# Fitting an antibody Fv to a stress-response A/B barrel protein

The starting design is an antibody Fv that sits across helices and a neighboring strand of its target, a stress-response A/B barrel domain-containing protein from Tremellomycetes.

Starting design: VH: EVQLVQSGAEVKKPGESLKISCKGSGYKFTFYEIHWVRQAPGQRLEWMGSIDAFNGRPAYNQKFKDRFVFSLDTSVSTAYLQISSLKAEDTAVYYCARAFAYLLKYWGQGTTVTVSS VL: DIQMTQSPSSVSASVGDRVTITCSASQGSRYTLNWYQQKPGKAPKLLIYHVDSLQSGVPSRFSGSGSGTDFTLTISSLQPEDFATYYCQYNYYGPFTFGGGTKLEIK

Target: MGKIIHIVLWKLKGNHEVAKEAISALYKVPGAESMKLGPPLIDARAKGFNWGLYSVFSSSEALQKYAVSEEHVKVVENNVKPNIEDILAYDFELDA

Structure prediction before any mutation:
């Protein structure tokens, strides 16, 4: 089984700099091999999504364990959901 | 305490419609998904689909795409399952469940639907 | 489509017995498996998620194991309150697939 690329796009609400800082709490959640947050390079193509996550997991099992972990759930509840108005998640297997 | 309270039992005739409610409490309703699961008498559990309470987007099991509609009223923390053109085979207990990361931890008590002539 | 086969369909056992229930998938997958307990007239209750992780509040006599296509729920010392039907469920981003159930009866 190959690595999983976990992509999440958000539409931020409220003060965007406050939202980005709050969402950065995801960096402290263990489980990913790597994780990066950033803006779209081209706003016109982004369909209103204005903040993104790229992350890599060693397996589907690792991604699922991360997703249900208490650390992740707390960050989503406290830092992510309050600062967004929309979310799109798109996962795929690298080198499948 | 997380609770999901469903509307009461329904007895209906074929061709009628109904709407089951599922009211959530003890949590931030818009932060989670509501999933619908049915269980016909003596049968296994059957996943019908879900609705994301954050954005209102439903996802349906292919089997339930045409006569089953999920909806929300977030002002009262309530999800709905609407079934139209009822058939005898729709006789079942219908459950709502709150999910995070694809785990169905919290379940409503179930709504018994009987469809008979 | 992944089909789930549970066995046995029913089992009768005494208080204190070790009980094992199995769930087999029609093909191996990168997804994991959950176990639920359902008592008559009640909603299902999550017992075990991701094969072997015990849900909070579930007694430690319940355990899960398995990999690939074959998964097991074990009750190490059966108690009277464990009378119920047990379902496995493949954990995927939908559609979810439930096993056919195993009815556990206490002698």
């Amino acid at each position: 089984m190959g690595k999983i690329i976990h992509i999440v796009l958000w539409k931020l609400k409220g003060n965007h700099e406050v939202a980005k800082e709050a969402i950065s709490a995801l960096y402290k959640v263990p489980g990913a091999e790597s994780m990066k947050l950033g803006p779209p390079l081209i706003d016109a193509r982004a369909k209103g999504f204005n903040w993104g996550l790229y992350s890599v997991f060693s397996s589907s099992e690792a991604l699922q364990k991360y997703a249900v972990s208490e650390e992740h759930v707390k960050v989503v509840e406290n830092n992510v959901k309050p600062n967004i108005e929309d979310i799109l998640a798109y996962d795929f297997e690298l080198d499948a | 305490e997380v609770q999901l309270v469903q509307s009461g039992a329904e007895v209906k005739k074929p061709g009628e419609s109904l709407k089951i409610s599922c009211k959530g409490s003890g949590y931030k309703f818009t932060f989670y998904e509501i999933h619908w699961v049915r269980q016909a008498p003596g049968q296994r559990l059957e996943w019908m689909g879900s609705i994301d309470a954050f954005n209102g987007r439903p996802a349906y099991n292919q089997k339930f795409k045409d006569r089953f509609v999920f909806s929300l009223d977030t002002s009262v923390s309530t999800a709905y399952l609407q079934i139209s053109s009822l058939k005898a085979e729709d006789t079942a207990v219908y459950y709502c469940a709150r999910a995070f990361a694809y785990l169905l931890k919290y379940w409503g008590q179930g709504t018994t639907v009987t469809v008979s002539s | 489509d992944i089909q789930m086969t549970q066995s046995p369909s029913s089992v009768s056992a005494s208080v204190g017995d070790r009980v094992t229930i199995t769930c087999s998938a029609s093909q191996g997958s990168r997804y994991t498996l959950n176990w639920y307990q359902q008592k008559p007239g009640k909603a299902p209750k999550l017992l075990i998620y991701h094969v072997d992780s015990l849900q909070s509040g579930v007694p430690s006599r319940f355990s899960g194991s398995g990999s690939g296509t074959d998964f097991t729920l074990t009750i190490s010392s059966l108690q009277p309150e464990d009378f119920a039907t047990y379902y496995c469920q493949y954990n995927y981003y939908g559609p979810f697939t439930f096993g056919g159930g195993t009815k556990l009866e206490i002698k």

Residues are numbered sequentially along each chain. Heavy-chain F31 rests against target E77, K81 and P82, while heavy-chain Y32 hydrogen-bonds to that same glutamate. Heavy-chain F54 covers target K81 and I84 through D86, and heavy-chain R57 forms a salt bridge with target D86. Heavy-chain F100, A101 and L103 meet a largely nonpolar target patch of A67, V68, H72, V73 and V76.

Light-chain R30 reaches target M1, S60 and E93, and light-chain T32, Y49 and H50 lie along the target's helix from E61 to V68.

Every structure and outcome here is a computational prediction, and binding has not been measured. Each round applies swaps to the best design so far, called the parent sequence.

## Round 1

What do heavy-chain F31M and Y32N do to the starting design?

Computed binding goes down sharply. The parent's two rings cover target E77, K81 and P82 between them, whereas the variant cannot be placed reliably. A flexible methionine and a short asparagine probably supply too little surface, though their effects cannot be separated.

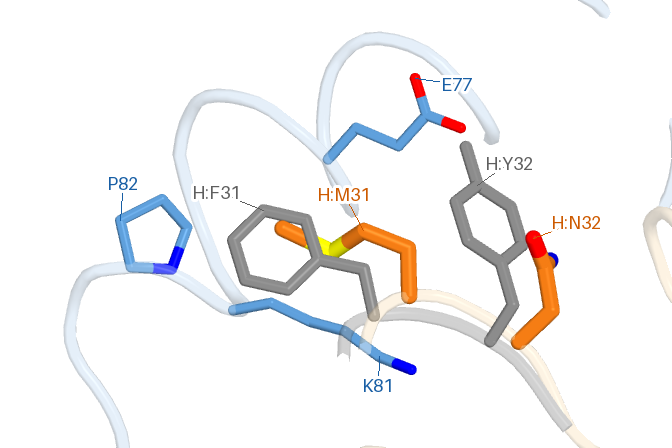
Heavy-chain F31M and Y32N, with old side chains gray, new ones orange, and target E77, K81 and P82 blue. Each close-up shows one of several predicted models, with close polar atoms joined by dashes; a bond that most other predictions lack is treated as absent in the text.

## Round 2

What if both positions stay aromatic, with heavy-chain F31W and Y32F?

The pair is strongly disfavored by the calculation, and no dependable complex emerges. Phenylalanine lacks the hydroxyl for hydrogen bonding to target E77, and tryptophan may be too bulky beside target K81 and P82. Either could be responsible.

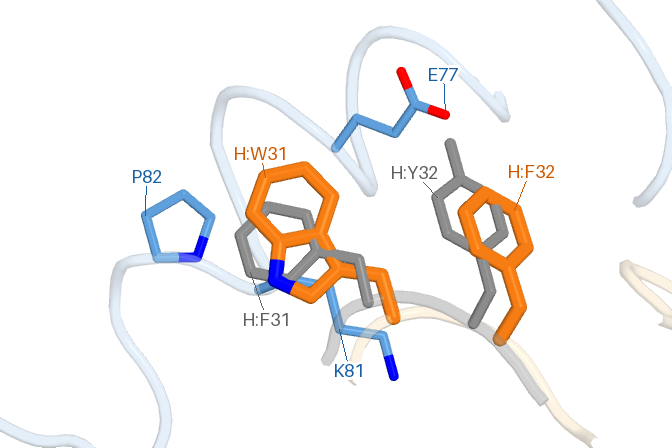
Heavy-chain F31W and Y32F beside target E77, K81 and P82.

## Round 3

How do heavy-chain F31L and N55R fare?

Predicted binding is greatly reduced, and the Fv's position becomes uncertain. Leucine replaces the flat ring against target E77, K81 and P82. Arginine replaces an asparagine that only grazes target D86 and I87. Any attraction to that aspartate appears insufficient to offset a lost ring or added bulk.

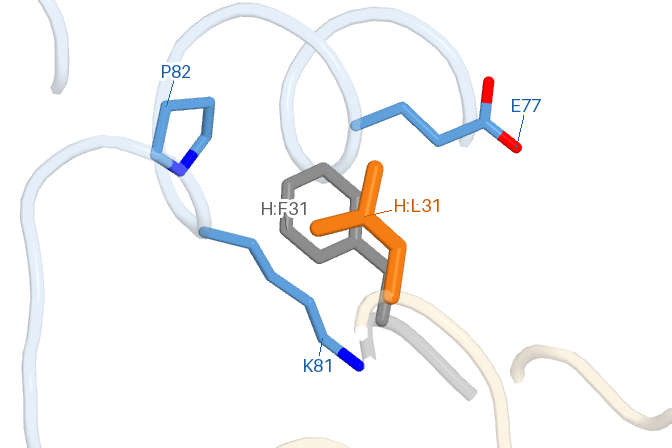
Heavy-chain F31L near target E77, K81 and P82.

## Round 4

What is the effect of light-chain S29G?

Predicted binding is essentially unchanged. Serine only brushes target M1, and glycine does the same, suggesting that the hydroxyl contributes little. The swap is not kept.

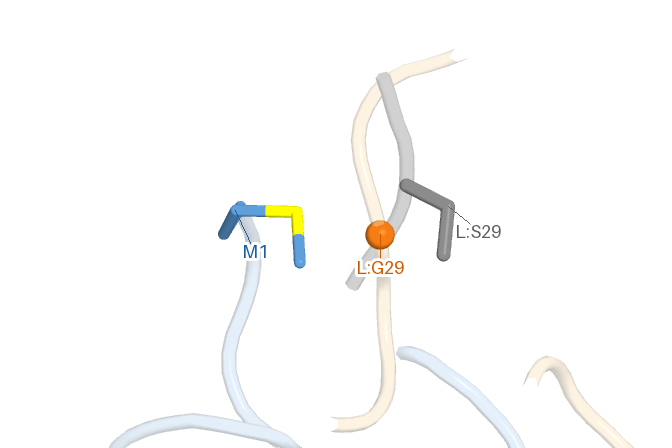
Light-chain S29G next to target M1.

## Round 5

What happens with heavy-chain F54R?

This swap is predicted to weaken binding severely. Phenylalanine lies across target K81, I84, E85 and D86, while the arginine variant finds no convincing fit. Despite its two acidic residues, this stretch seems to offer mainly carbon surface for a ring, and the target's lysine may repel arginine.

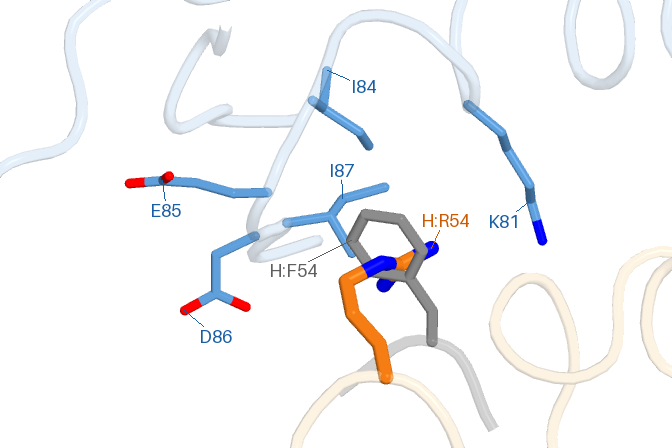
Heavy-chain F54R among target K81, I84, E85, D86 and I87.

## Round 6

How does the design respond to heavy-chain Y32E?

Computed binding goes far down. Tyrosine hydrogen-bonds to target E77, and the swap would set two negative charges side by side instead. Repulsion is a plausible cause, but the new complex is too uncertain to show it. The starting design remains the parent sequence.

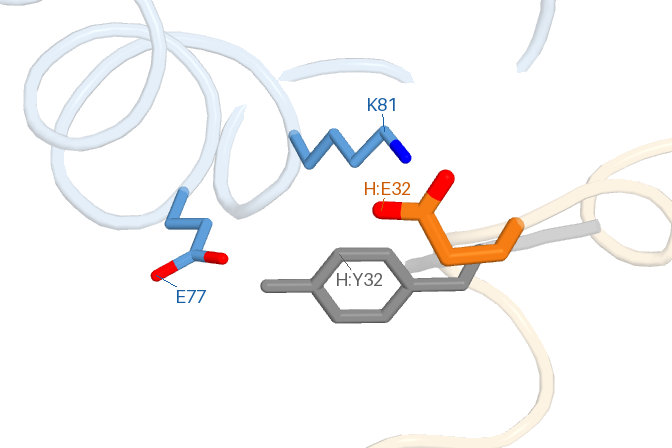
Heavy-chain Y32E with target E77 and K81.

## Round 7

What does light-chain F96L do?

Predicted binding is improved, and the swap enters the parent sequence. Neither side chain keeps contact with the target. Elsewhere, light-chain H50 shifts from target Q64 toward E61, and heavy-chain R57 loses its salt bridge to target D86. These contacts do not explain the gain, which may come indirectly from how the antibody's loops settle.

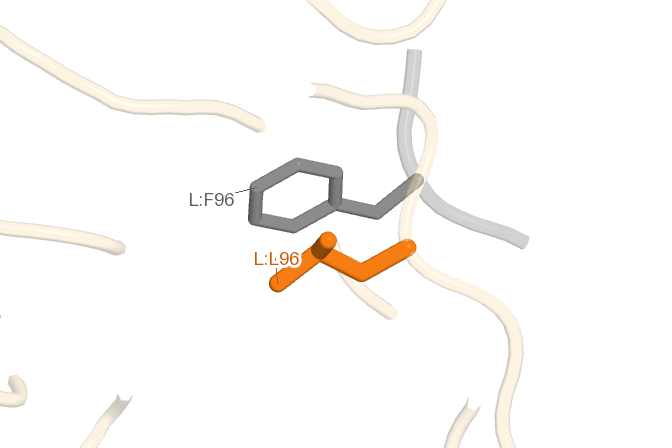
Light-chain F96L, with no target residue near enough to draw.

## Round 8

What comes of pairing heavy-chain F54Y and L103I?

Together they are heavily disfavored by the calculation, leaving no trustworthy placement. The first adds a hydroxyl to the ring covering target K81 and I84 through I87. The second moves a branch point in the side chain touching target V68. Both are conservative, yet either could disturb a close fit.

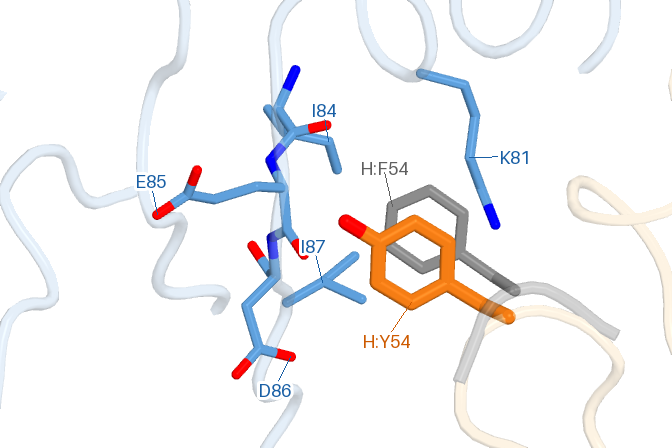
Heavy-chain F54Y laid onto the earlier design's pose, beside target K81 and I84 through I87.

## Round 9

How do light-chain R30L and H50R change the prediction?

Computed binding goes down steeply, and the binding geometry is unresolved. Leucine cannot keep the salt bridge to target E93. The replaced histidine hydrogen-bonds to the backbone of target E61 and leans on target K65, where a longer, positive arginine might be crowded or repelled. Neither swap can be singled out.

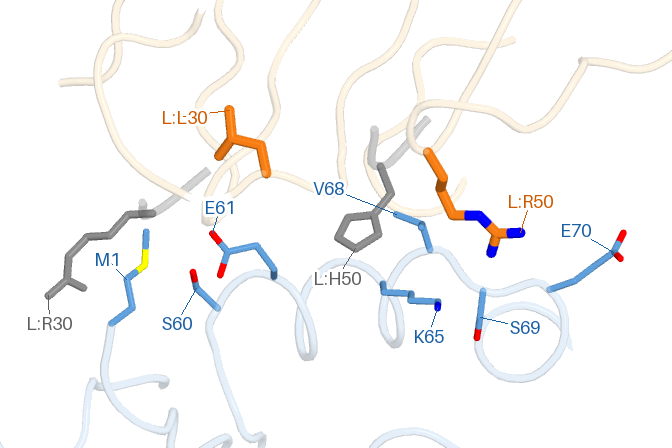
Light-chain H50R and R30L with target residues including M1, S60, E61, K65 and V68.

## Round 10

What about heavy-chain F100Q with light-chain Q55E?

Predicted binding is reduced. Phenylalanine nestles against target H72, V73 and V76, whereas glutamine merely skims target V68 and V73. Light-chain position 55 makes no lasting target contact either way, so lost nonpolar contact is the likelier cause. New polar links from heavy-chain N55 and R57 to target D86 do not compensate.

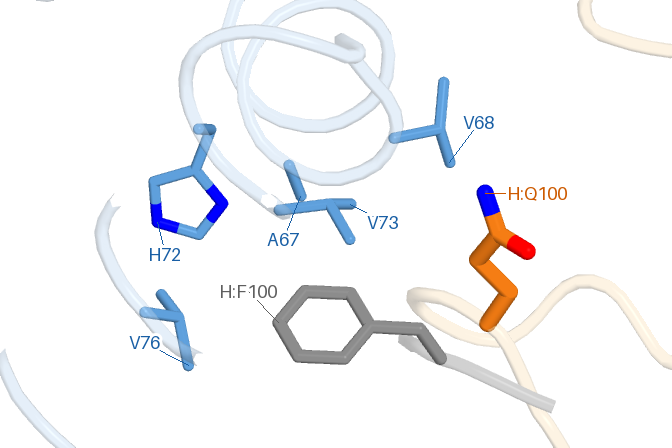
Heavy-chain F100Q amid target A67, V68, H72, V73 and V76.

## Round 11

Where do heavy-chain F31Y and light-chain T32N lead?

The combination is predicted to weaken binding. Tyrosine keeps target E77 and K81 but loses P82. Asparagine meets target Q64 more faintly than threonine does, and light-chain Y92 also loses its contact with that glutamine. Loosening at either site could account for the decline.

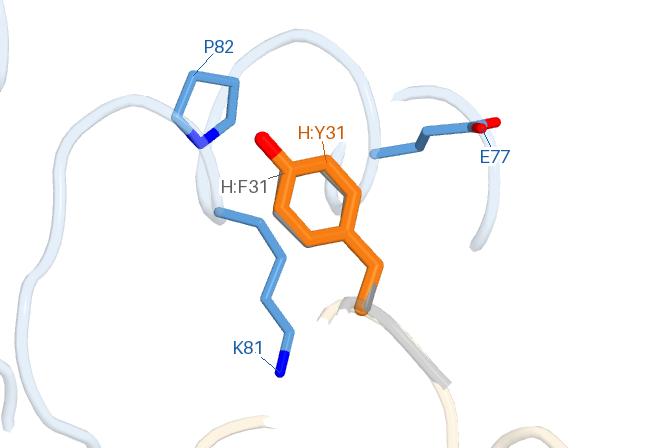
Heavy-chain F31Y alongside target E77, K81 and P82.

## Round 12

What follows from light-chain S29I and R30G?

Predicted binding is much reduced. Serine's faint contacts with target M1 and E61 disappear, as does arginine's salt bridge to target E93, and neither replacement stays in touch with the target. A branched isoleucine beside a flexible glycine may reshape the loop, but their separate costs are unknown.

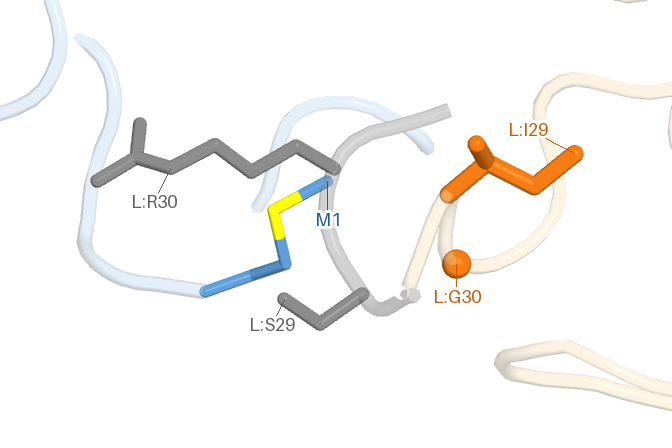
Light-chain R30G and S29I near target M1, with the old binder laid onto the new pose.

## Round 13

How do heavy-chain F31N and F100Q compare with the parent sequence?

They are strongly disfavored by the calculation. Asparagine retains target K81 but gives up E77 and P82, and glutamine again only grazes target V68 and V73. The drop exceeds that in round 10, consistent with an added cost for removing a second ring.

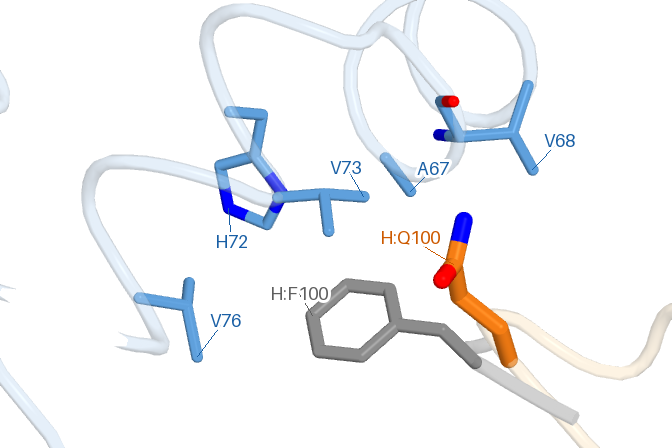
Heavy-chain F100Q beside target A67, V68, H72, V73 and V76.

## Round 14

What does heavy-chain L103I do alone?

Computed binding goes down by a wide margin. Isoleucine still touches target V68, but heavy-chain F100 loses target H72 and V76, and gains at target Q64 and D86 do not offset this. Branching nearer the backbone may displace the loop carrying that ring. This swap could also explain round 8, leaving heavy-chain F54Y unjudged.

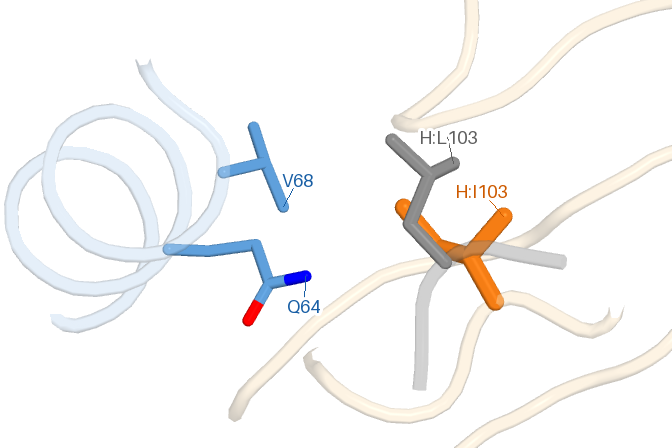
Heavy-chain L103I with target Q64 and V68.

## Round 15

What happens when light-chain R30G is paired with light-chain N91M?

Computed binding goes up, and both swaps join the parent sequence. Glycine trades the salt bridge to target E93 for a backbone hydrogen bond to target S60. Methionine reaches target Q64, where the shorter asparagine has no persistent contact. Heavy-chain A101 and light-chain H50 also engage that glutamine, while light-chain Y92 releases it.

Closer enclosure of target Q64 may explain the gain. Given round 12, the effect of light-chain R30G cannot be judged apart from its partner.

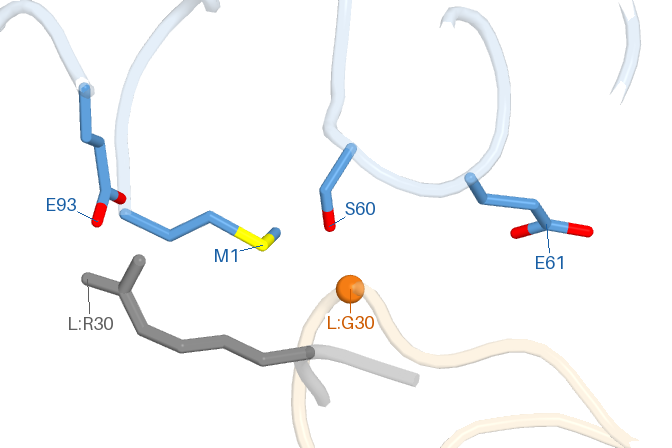
Light-chain R30G among target M1, S60, E61 and E93.

## Round 16

How do heavy-chain F31Y and R57Y fare together?

The pair is favored by the calculation and carried forward. Tyrosine at heavy-chain 31 keeps target E77, K81 and, unlike in round 11, P82. At heavy-chain 57, a marginal contact with target D86 fades away. The contacts offer no clear reason for the improvement, and neither swap earns sole credit.

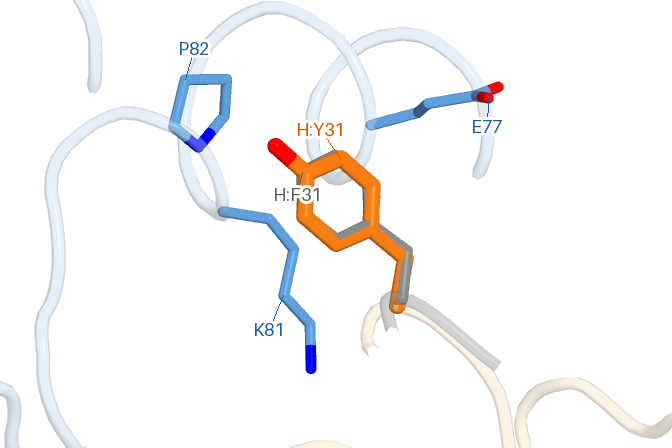
Heavy-chain F31Y near target E77, K81 and P82.

## Round 17

What is the effect of heavy-chain Y31R and Y32E?

These swaps are predicted to weaken binding greatly, and the model yields no credible arrangement. They remove the ring against target E77, K81 and P82, along with the tyrosine that hydrogen-bonds to E77. Heavy-chain Y32E is damaging alone in round 6, so it may be sufficient here.

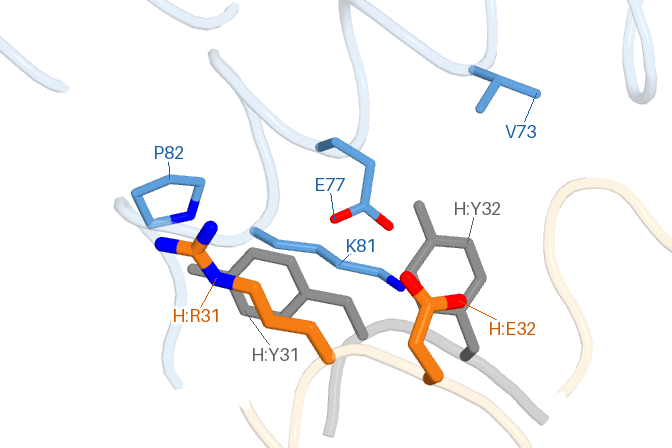
Heavy-chain Y31R and Y32E with target V73, E77, K81 and P82.

## The final design

The best design comes from round 16, with predicted binding greatly improved over the start and a confidently modelled interface. It carries heavy-chain F31Y and R57Y and light-chain R30G, N91M and F96L.

Final design: VH: EVQLVQSGAEVKKPGESLKISCKGSGYKFTYYEIHWVRQAPGQRLEWMGSIDAFNGYPAYNQKFKDRFVFSLDTSVSTAYLQISSLKAEDTAVYYCARAFAYLLKYWGQGTTVTVSS VL: DIQMTQSPSSVSASVGDRVTITCSASQGSGYTLNWYQQKPGKAPKLLIYHVDSLQSGVPSRFSGSGSGTDFTLTISSLQPEDFATYYCQYMYYGPLTFGGGTKLEIK

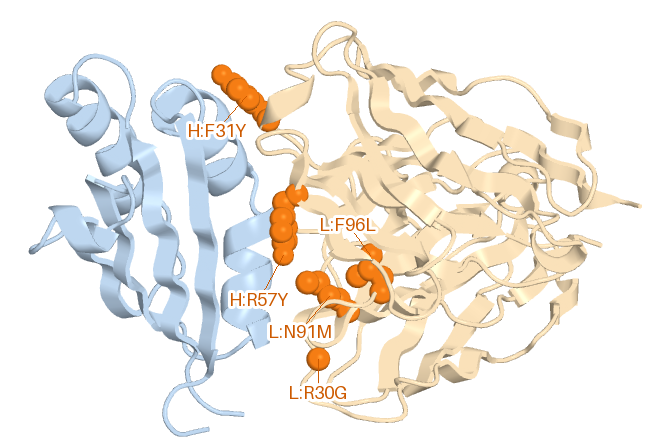
The final complex, with the target pale blue, the binder pale orange, and side chains that differ from the start as orange spheres.

## What this target wants from a binder

The predictions favor heavy-chain rings spread across the site: phenylalanine or tyrosine at 31 against target E77, K81 and P82; a hydrogen-bonding tyrosine at 32 for target E77; phenylalanine at 54 over target K81 and I84 through I87; and phenylalanine at 100 against target H72, V73 and V76. Beside target V68, they prefer leucine to isoleucine at heavy-chain 103.

In the light chain, the favored design surrounds target Q64 with Y31, T32, H50 and M91. Glycine at 30 is accepted alongside methionine at 91, and leucine is preferred to phenylalanine at 96 despite making no steady contact.

The calculations argue against charged replacements for heavy-chain Y32 or F54, and every variant lacking a ring at heavy-chain 31 or 100 is disfavored, though each carries a second swap. Salt bridges to target D86 and E93 appear dispensable, so the predictions favor preserving close aromatic and nonpolar contact over pursuing those charges.